Side-chain replacements in a minibinder against a Cytophaga hutchinsonii peroxiredoxin

Target, a thioredoxin-dependent peroxiredoxin: MFFISSSVYAQTQLKAGDKAPAFSAKDQNGKIVSLTSFKGRKLVLYFYPKDNTPGCTKEACNLRDYKDTLAAQGYTILGVSTDDAFSHQQFIKQYNLPYDLLVDSDAAINKAYGVWVQKEREGKVFYGTARTTFIINESGVITKVIDAVKVDAHAEQILTK

Starting binder, 71 residues: GPLENVDEEDLMEMMEEYYRAMRRGDPDRAYRAQRRFLRKNGIEVPEEYLYDVLDDIIEEFEDLYERIKRR

This is the structural model for those sequences.
């Protein structure tokens, strides 16, 4: 029996041109990070289901490998999942991730961005993160929404040529 | 669901290979172990959703592994 995945899960209602929802949450070190921390910089805000799963690891490492290329185009990377700070610290350490991960343990940021979606597995219903990336400009406006993430080529979906 | 009828020995072998792969920082090998297990047990996953499905299902595999181990 197939287990249906990303195309079944609700897509966010946010689109290019929308003002990015505000957020304020702790990163892996307990430092408060908010959307306004990125005023004047472009932001890659990527939502992923869970630290240290194979796909989330490939996605995180792909963004790591292209961090300097993304930075050359003015991007800063920020990840979001519902994992706790300790889990984020272990994930960052194991894969040498050069960017911060937000602790969204109550899923408030996931919900604000419309990526906290109902999933079904083995006839049971649960909620989880739909893997989605928002590109946010220097003024806090969404310029792109990537909901069909290619975990092994994600930076390519972000970079402009 | 489809995981109720899987071979328990196959699951244990797959999860041990999965944990070794992730401990070594090798997510591709972890995916290959999961894919091989699903294929052997007659479960198909569309390629375009592979990574999302396998990441979502790992928690169920971990739960089954721990239950079988405790027996």
């Amino acid at each position: 029996m197939f287990f249906i995945s990303s195309s079944v899960y609700a897509q966010t209602q946010l689109k290019a041109g929308d003002k990015a929802p505000a957020f304020s949450a702790k990163d892996q070190n307990g430092k408060i990070v908010s959307l306004t921390s990125f005023k004047g910089r472009k932001l890659v805000l990527y939502f992923y289901p869970k630290d240290n799963t194979p796909g989330c690891t490939k996605e995180a490492c792909n963004l790591r490998d292209y961090k300097d290329t993304l930075a050359a185009q003015g991007y800063t990377i920020l990840g979001v999942s519902t994992d706790d700070a300790f889990s984020h610290q272990q994930f960052i350490k194991q894969y040498n991730l050069p960017y911060d991960l937000l602790v969204d343990s109550d899923a408030a940021i996931n919900k604000a961005y419309g990526v906290w979606v109902q999933k079904e597995r083995e006839g049971k219903v649960f909620y989880g993160t739909a893997r989605t990336t928002f590109i946010i400009n220097e003024s806090g406006v969404i310029t792109k929404v990537i909901d069909a993430v290619k975990v092994d080529a994600h930076a390519e979906q972000i970079l402009t040529k | 669901g489809p995981l109720e009828n899987v071979d328990e020995e196959d699951l244990m072998e797959m999860m041990e290979e999965y944990y070794r792969a992730m401990r070594r920082g090798d997510p591709d090998r972890a995916y290959r172990a999961q894919r091989r297990f699903l294929r052997k047990n007659g479960i198909e996953v569309p390629e375009e959703y592979l990574y999302d499905v396998l990441d979502d299902i790992i928690e169920e595999f971990e739960d089954l592994y721990e239950r079988i181990k405790r027996r």

The site comprised a helical patch on the target (P54 to K58, with Q94 nearby), the adjoining loop residues N52 and T53, and a charged region containing K119, R121, E122 and R131. The binder's first two helices met the helical patch, its third helix ran from there to the charged region, and its N-terminal loop reached E122. All structures and outcomes here came from computational prediction, and none was measured in a laboratory. Each step made one or more replacements in the template, meaning the best binder up to that point.

Making M22E and P46K together sharply lowered predicted binding. In the binder's first helix, M22 had lain against target N52, T53 and P54. Glutamate kept the backbone hydrogen bond to target Q94 but otherwise touched only N52, and the binder's P27 and D28 lost their hold on target K58. Loop residue K46 gained contact with target F3. A charge may have suited the surface around P54 poorly, although the two replacements were not separated.

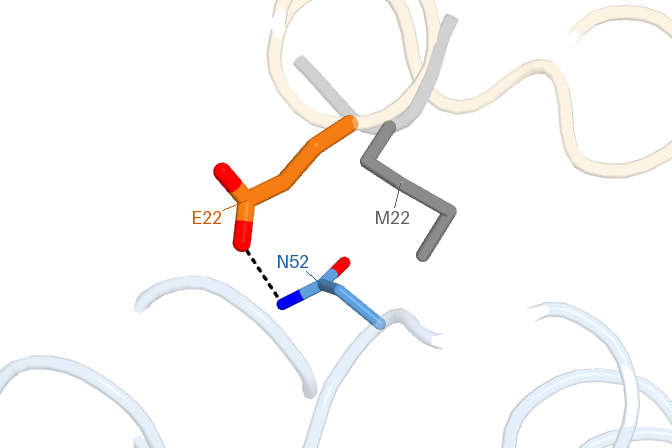
M22E near target N52, with the old binder laid onto the new pose and the old side chain in gray, the new in orange and target residues in blue. The close-ups each come from a single predicted structure, whose polar contacts are dashed; the discussion ignores those that don't recur across predictions.

Against the template, still the starting design, the L3E variant lost on predicted affinity. Leucine in the binder's N-terminal loop had rested against target E122 and formed a backbone hydrogen bond to it. Glutamate made no lasting contact. Like charges may have contributed, but removal of the nonpolar side chain could have been enough.

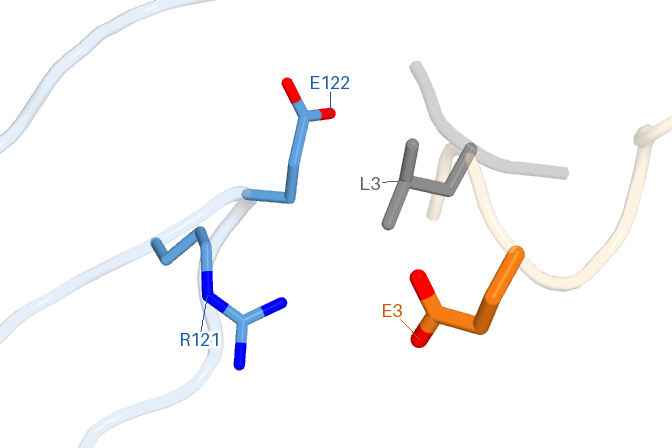
L3E beside target R121 and E122.

E62D gave no appreciable change in predicted binding and was not retained. Neither acid at this third-helix position engaged the target consistently, so shortening the side chain while preserving its charge presumably disturbed little.

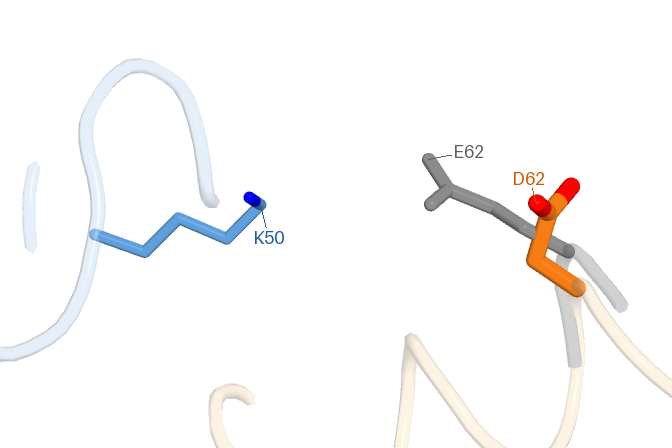
E62D with target K50.

The effect of D56Q on modelled binding was a reduction. Aspartate in the binder's third helix had formed a salt bridge with target K119 and a backbone hydrogen bond to R121. Neutral glutamine lost both and lay against target P49, while binder L3 and I57 lost packing against E122 and R121. This basic part of the target appeared to favor a negative charge.

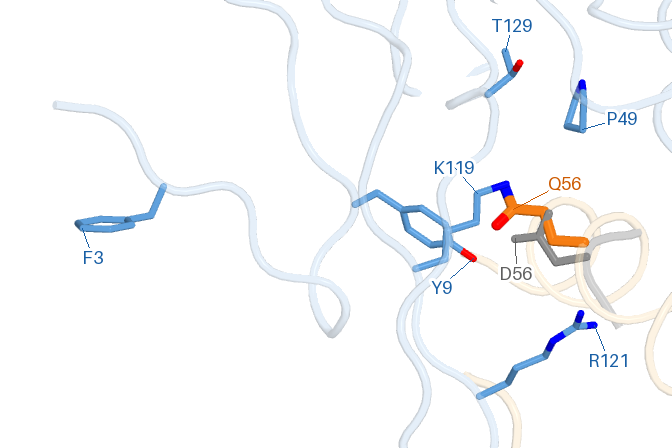
D56Q among target residues including P49, K119 and R121.

Once P2V and D55Q were in the sequence, predicted affinity was higher, and this variant became the template. Binder P2 had only grazed target E122, whereas valine formed a backbone hydrogen bond to it and met the nonpolar target residues F2 and I4. In the third helix, Q55 gave up the aspartate's salt bridge to target R131 and its hydrogen bonds to the backbone of G55 and C56. It kept a hydrogen bond to T53 and added packing against P49. The gain could not be assigned to either replacement, but the pair showed that lost polar contacts could be outweighed.

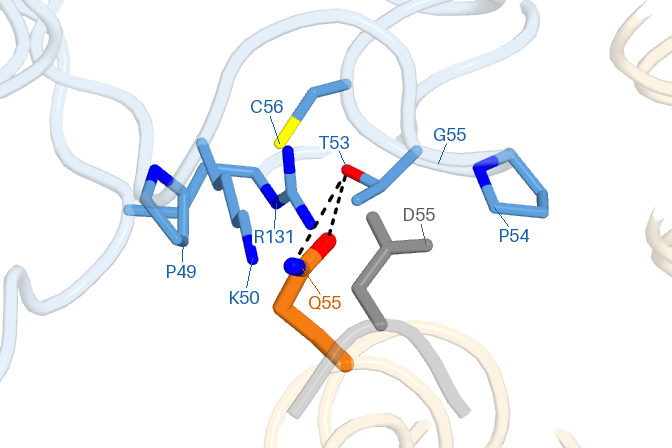
D55Q with target P49, T53, G55, C56 and R131.

With D56W, the binder was predicted to bind far worse, and the model could not place it reliably. In the new template, D56 had paired with target K119 and R121, hydrogen-bonded to Y9 and touched F126. Tryptophan removed the charge, as glutamine had, and its bulky ring may also have been hard to accommodate.

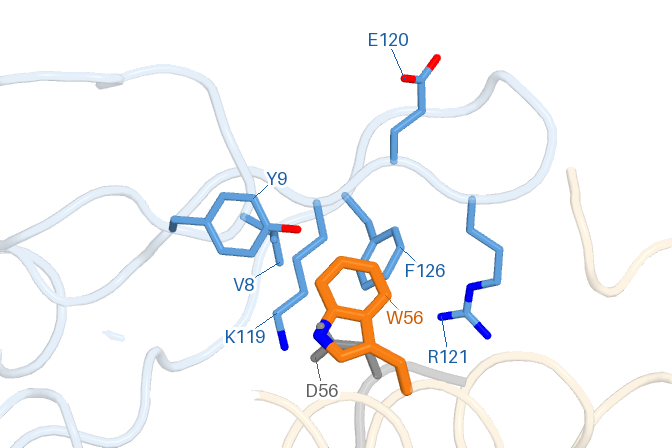
D56W with target Y9, K119, R121 and F126.

Introducing D52K drove predicted binding steeply down and left no dependable docking arrangement. Binder D52, in the third helix, had formed a salt bridge with target R131, and was the remaining acid paired with that arginine after D55Q. Lysine probably turned an attraction into a repulsion.

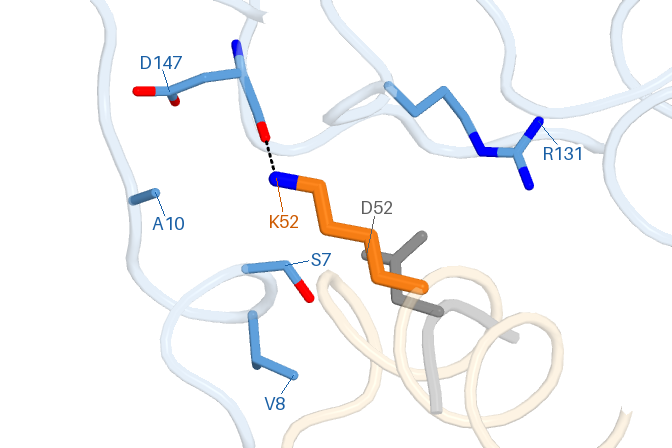
D52K near target R131 and D147.

The variant carrying E4K and D28K lost heavily to the template on predicted affinity, and its position on the target was uncertain. Binder E4, in the N-terminal loop, had only brushed target E122, while D28 in the second helix had formed a salt bridge with target K58. Reversing the charge opposite K58 was the more obvious liability, but neither replacement was tested alone.

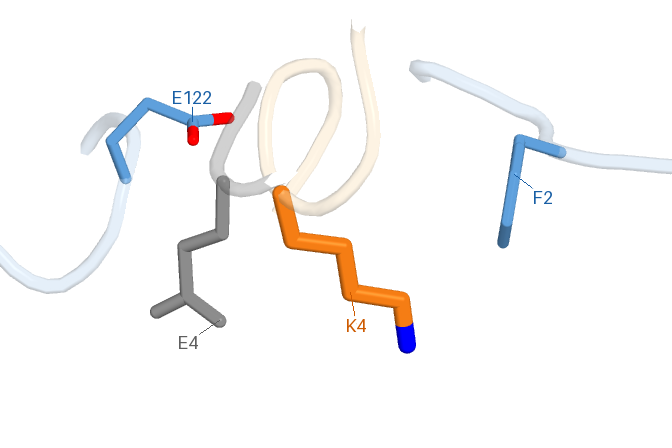
E4K near target F2 and E122, with the variant laid onto the earlier design's pose.

I57L gave a better predicted binder and was carried forward. Isoleucine in the third helix had packed against target R121. Leucine made only light contact with target I4, R121 and E122, and the neighboring binder residue I58 came to rest against target T53. These contacts did not clearly explain the gain. Leucine generally suits a helix better than beta-branched isoleucine does, which may have helped.

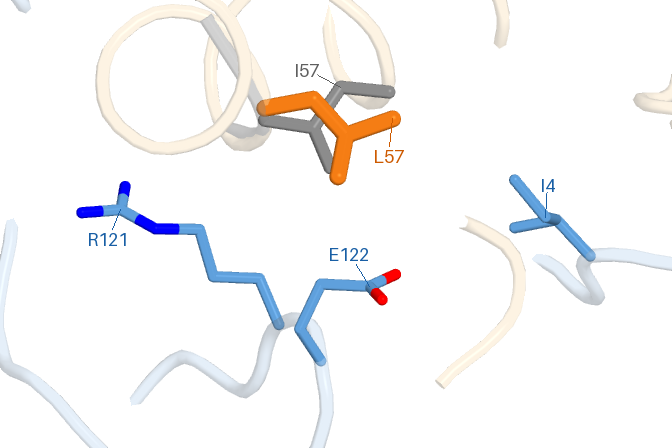
I57L with target I4, R121 and E122.

The combined effect of P27K and D52E was a large reduction in predicted binding, with no reliable model of the complex. Binder P27, in the second helix, had nestled against target P54, T57 and K58, so lysine brought a positive charge close to K58. Glutamate at binder position 52 preserved the charge facing target R131 but lengthened the side chain. Either change could have been responsible.

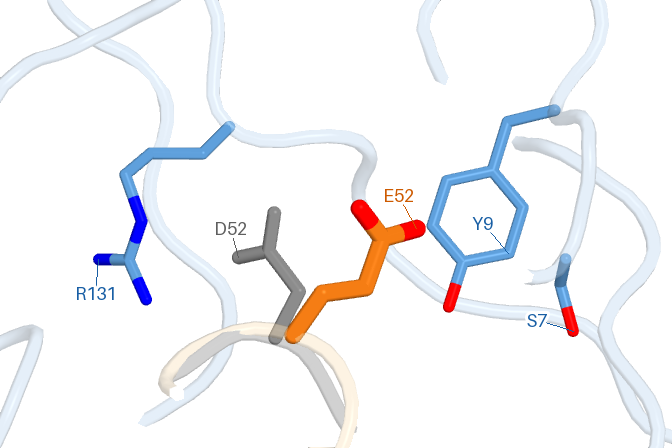
D52E near target S7, Y9 and R131, with the variant laid onto the earlier design's pose.

With G25M in place, predicted affinity was essentially unchanged, and the template was kept. Glycine in the loop between the binder's first two helices had scarcely reached target Q94 and Y95. Methionine lay against both, but binder M22 lost its backbone hydrogen bond to Q94, and binder G42 and I43 lost contact with target F2 and I4. Gains and losses may have cancelled.

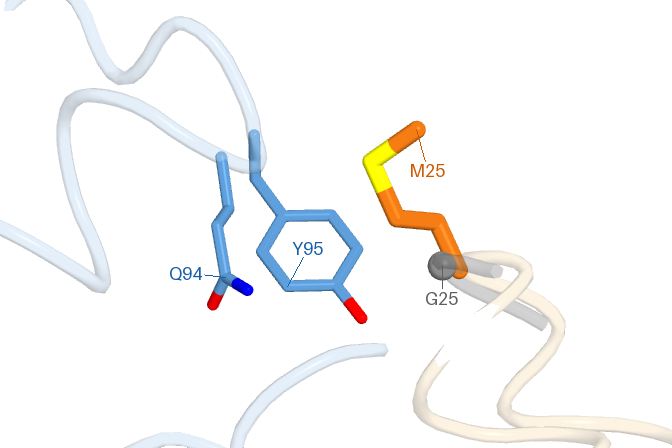
G25M beside target Q94 and Y95.

As for G25P, the binder was predicted to bind less well. Proline also reached target Q94 and Y95, but nearby binder P27 lost its packing against target P54 and K58. Since methionine had been tolerated, the likely problem was proline's restricted backbone, which may have reshaped the turn leading into the second helix.

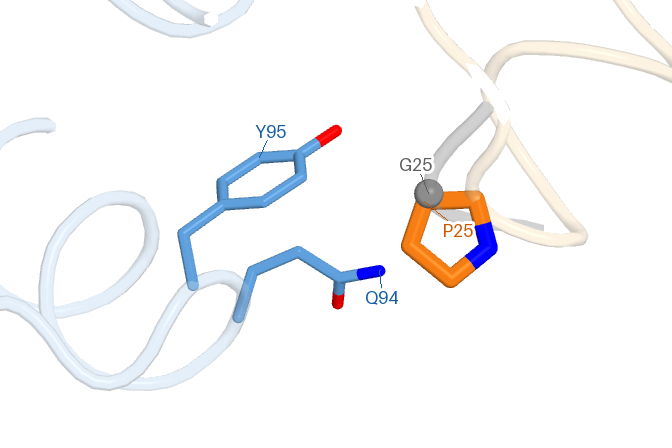
G25P beside target Q94 and Y95.

Making P27L caused a large fall in predicted binding. Leucine still touched target T57 and K58 but no longer met P54. Binder Y31 gained contacts with target P54 and G55, while binder V45, Y49 and Y51 lost theirs with target I4, S6 and G55, suggesting a shift across the interface. Proline's compact ring seemed to fit in a way that a larger nonpolar side chain could not reproduce.

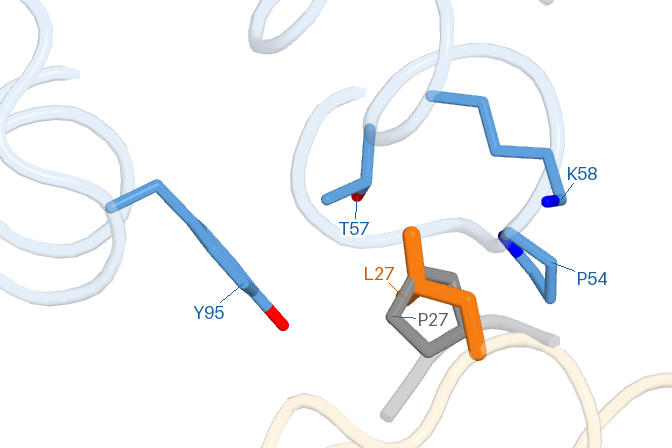
P27L with target P54, T57, K58 and Y95.

Compared with the template, the L57V variant lost on predicted affinity. Valine packed against target R121, as isoleucine had, and binder E62 gained a salt bridge with target K50. However, binder V2 and G42 lost their contacts with the target's N-terminal segment. Both beta-branched residues thus fared worse than leucine, suggesting that side-chain shape or helix preference mattered more than closeness to R121.

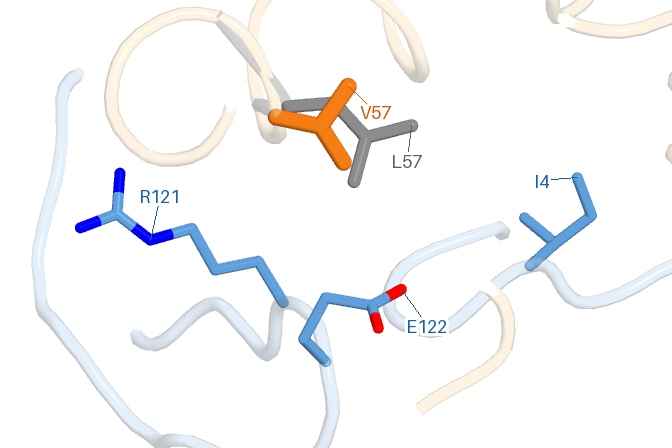
L57V with target I4, R121 and E122.

R23Q left predicted binding about the same and was not adopted. Arginine in the binder's first helix had only skimmed target Q94, and the glutamine variant formed a backbone hydrogen bond to that residue. Neither the charge nor the added bond appeared to matter much at this edge of the site.

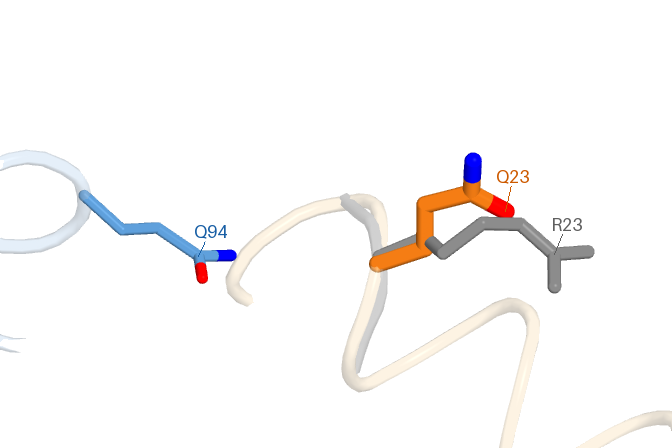
R23Q beside target Q94.

The effect of L3G, judged against the template, was a reduction in predicted binding. Glycine lost leucine's packing and backbone hydrogen bond to target E122, and binder V2 and G42 let go of target F2. Because glycine introduced no charge, the result suggested that the leucine side chain itself helped to hold the binder's N-terminal loop in place.

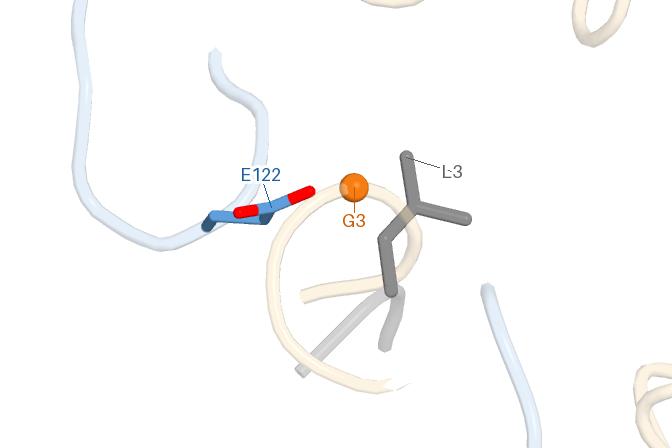
L3G near target E122.

Once L50A was introduced, predicted affinity was higher, and the variant became the template. Neither leucine nor alanine at this third-helix position had any persistent contact with the target, so the contacts offered no explanation. The small, helix-favoring alanine may have acted indirectly through the binder's own structure.

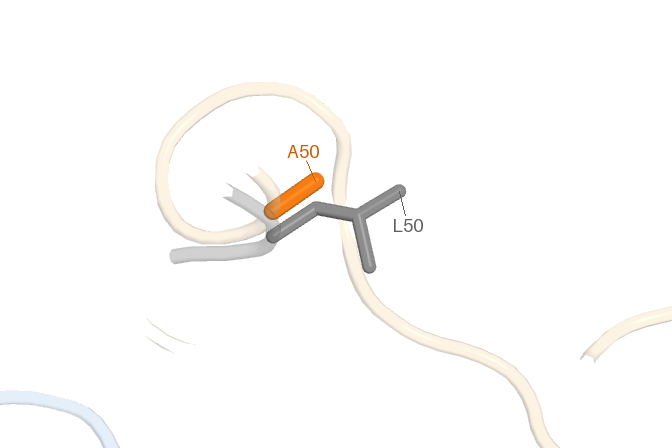
L50A, with no target residue close enough to be drawn.

With A30L and D56L together, the binder was expected to bind far worse and could not be docked with confidence. Binder A30, in the second helix, had lightly touched target P54, where leucine might have caused crowding. Binder D56 had lain against target K119, R121 and F126 and formed a salt bridge with K119. Losing that acid fitted the results for glutamine and tryptophan, though the contribution of A30L remained unknown.

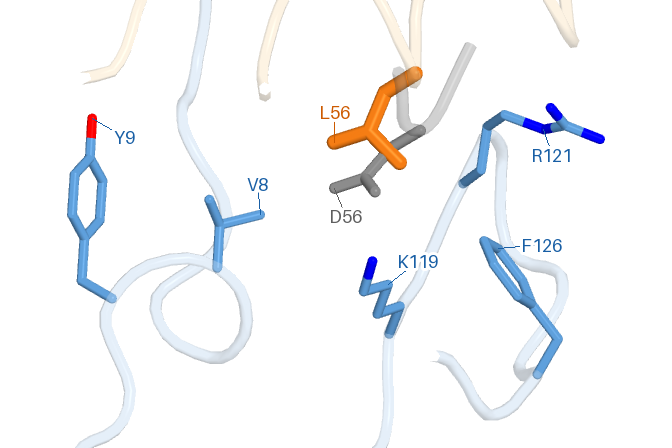
D56L with target K119, R121 and F126.

Introducing L3K lowered predicted binding. Although opposite in charge to target E122, lysine made only glancing contact with it and lost leucine's backbone hydrogen bond. Binder L57 also lost its packing against target R121, and binder E60 its salt bridge with target K124. Acidic, basic and minimal residues had all underperformed leucine, pointing to nonpolar packing as the useful property here.

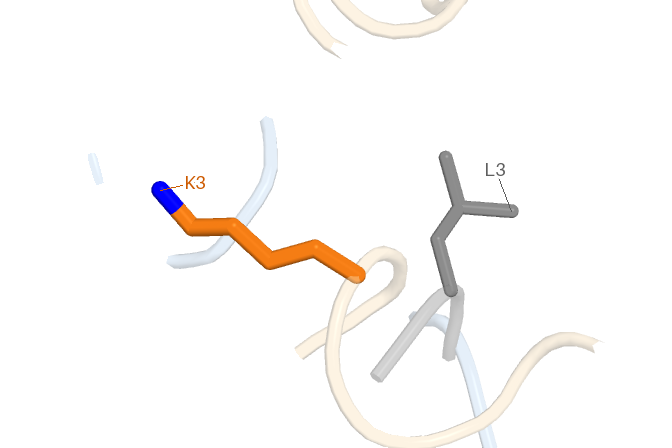
L3K, with the old binder laid onto the new pose and no target residue close enough to be drawn.

The best design overall carried P2V, D55Q, I57L and L50A. It was predicted to bind far better than the starting design, and its interface was modelled with confidence.

Final binder: GVLENVDEEDLMEMMEEYYRAMRRGDPDRAYRAQRRFLRKNGIEVPEEYAYDVLQDLIEEFEDLYERIKRR

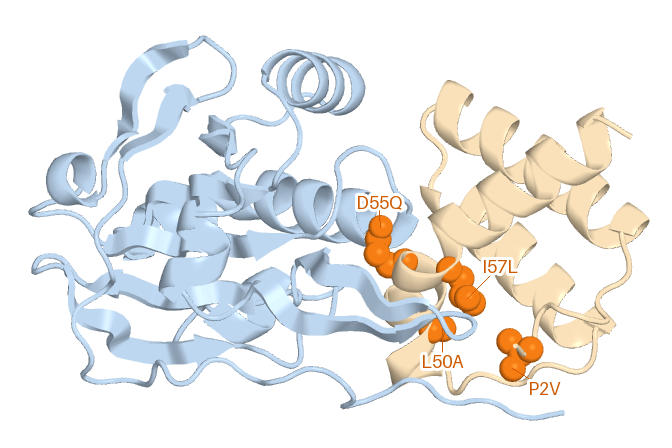
The whole final complex, with the target in pale blue, the binder in pale orange and side chains that differ from the start as orange spheres.

Taken together, the predictions favored a binder that matched the target's basic residues with acids and covered the patch around P54 with close-fitting, uncharged side chains. The clearest acidic requirements were binder D52 opposite target R131 and D56 opposite K119. Binder D28 opposite K58 was supported only by a paired replacement, and E60 opposite K124 went untested. Binder Y18, M22, P27 and Y51 covered target P54 and its neighbors, with the strongest evidence for keeping proline at position 27. Leucine was preferred at binder position 3, against target E122, and at position 57, against R121. Valine at position 2 and glutamine at 55 were favored as a pair, and alanine at 50 helped without direct contact.

The predictions argued against neutralizing D56, reversing the charge of D52, enlarging P27, placing proline at position 25, using beta-branched residues at 57, or replacing L3 with a charged residue or glycine. Extra contact with target Q94 and Y95 brought no predicted benefit.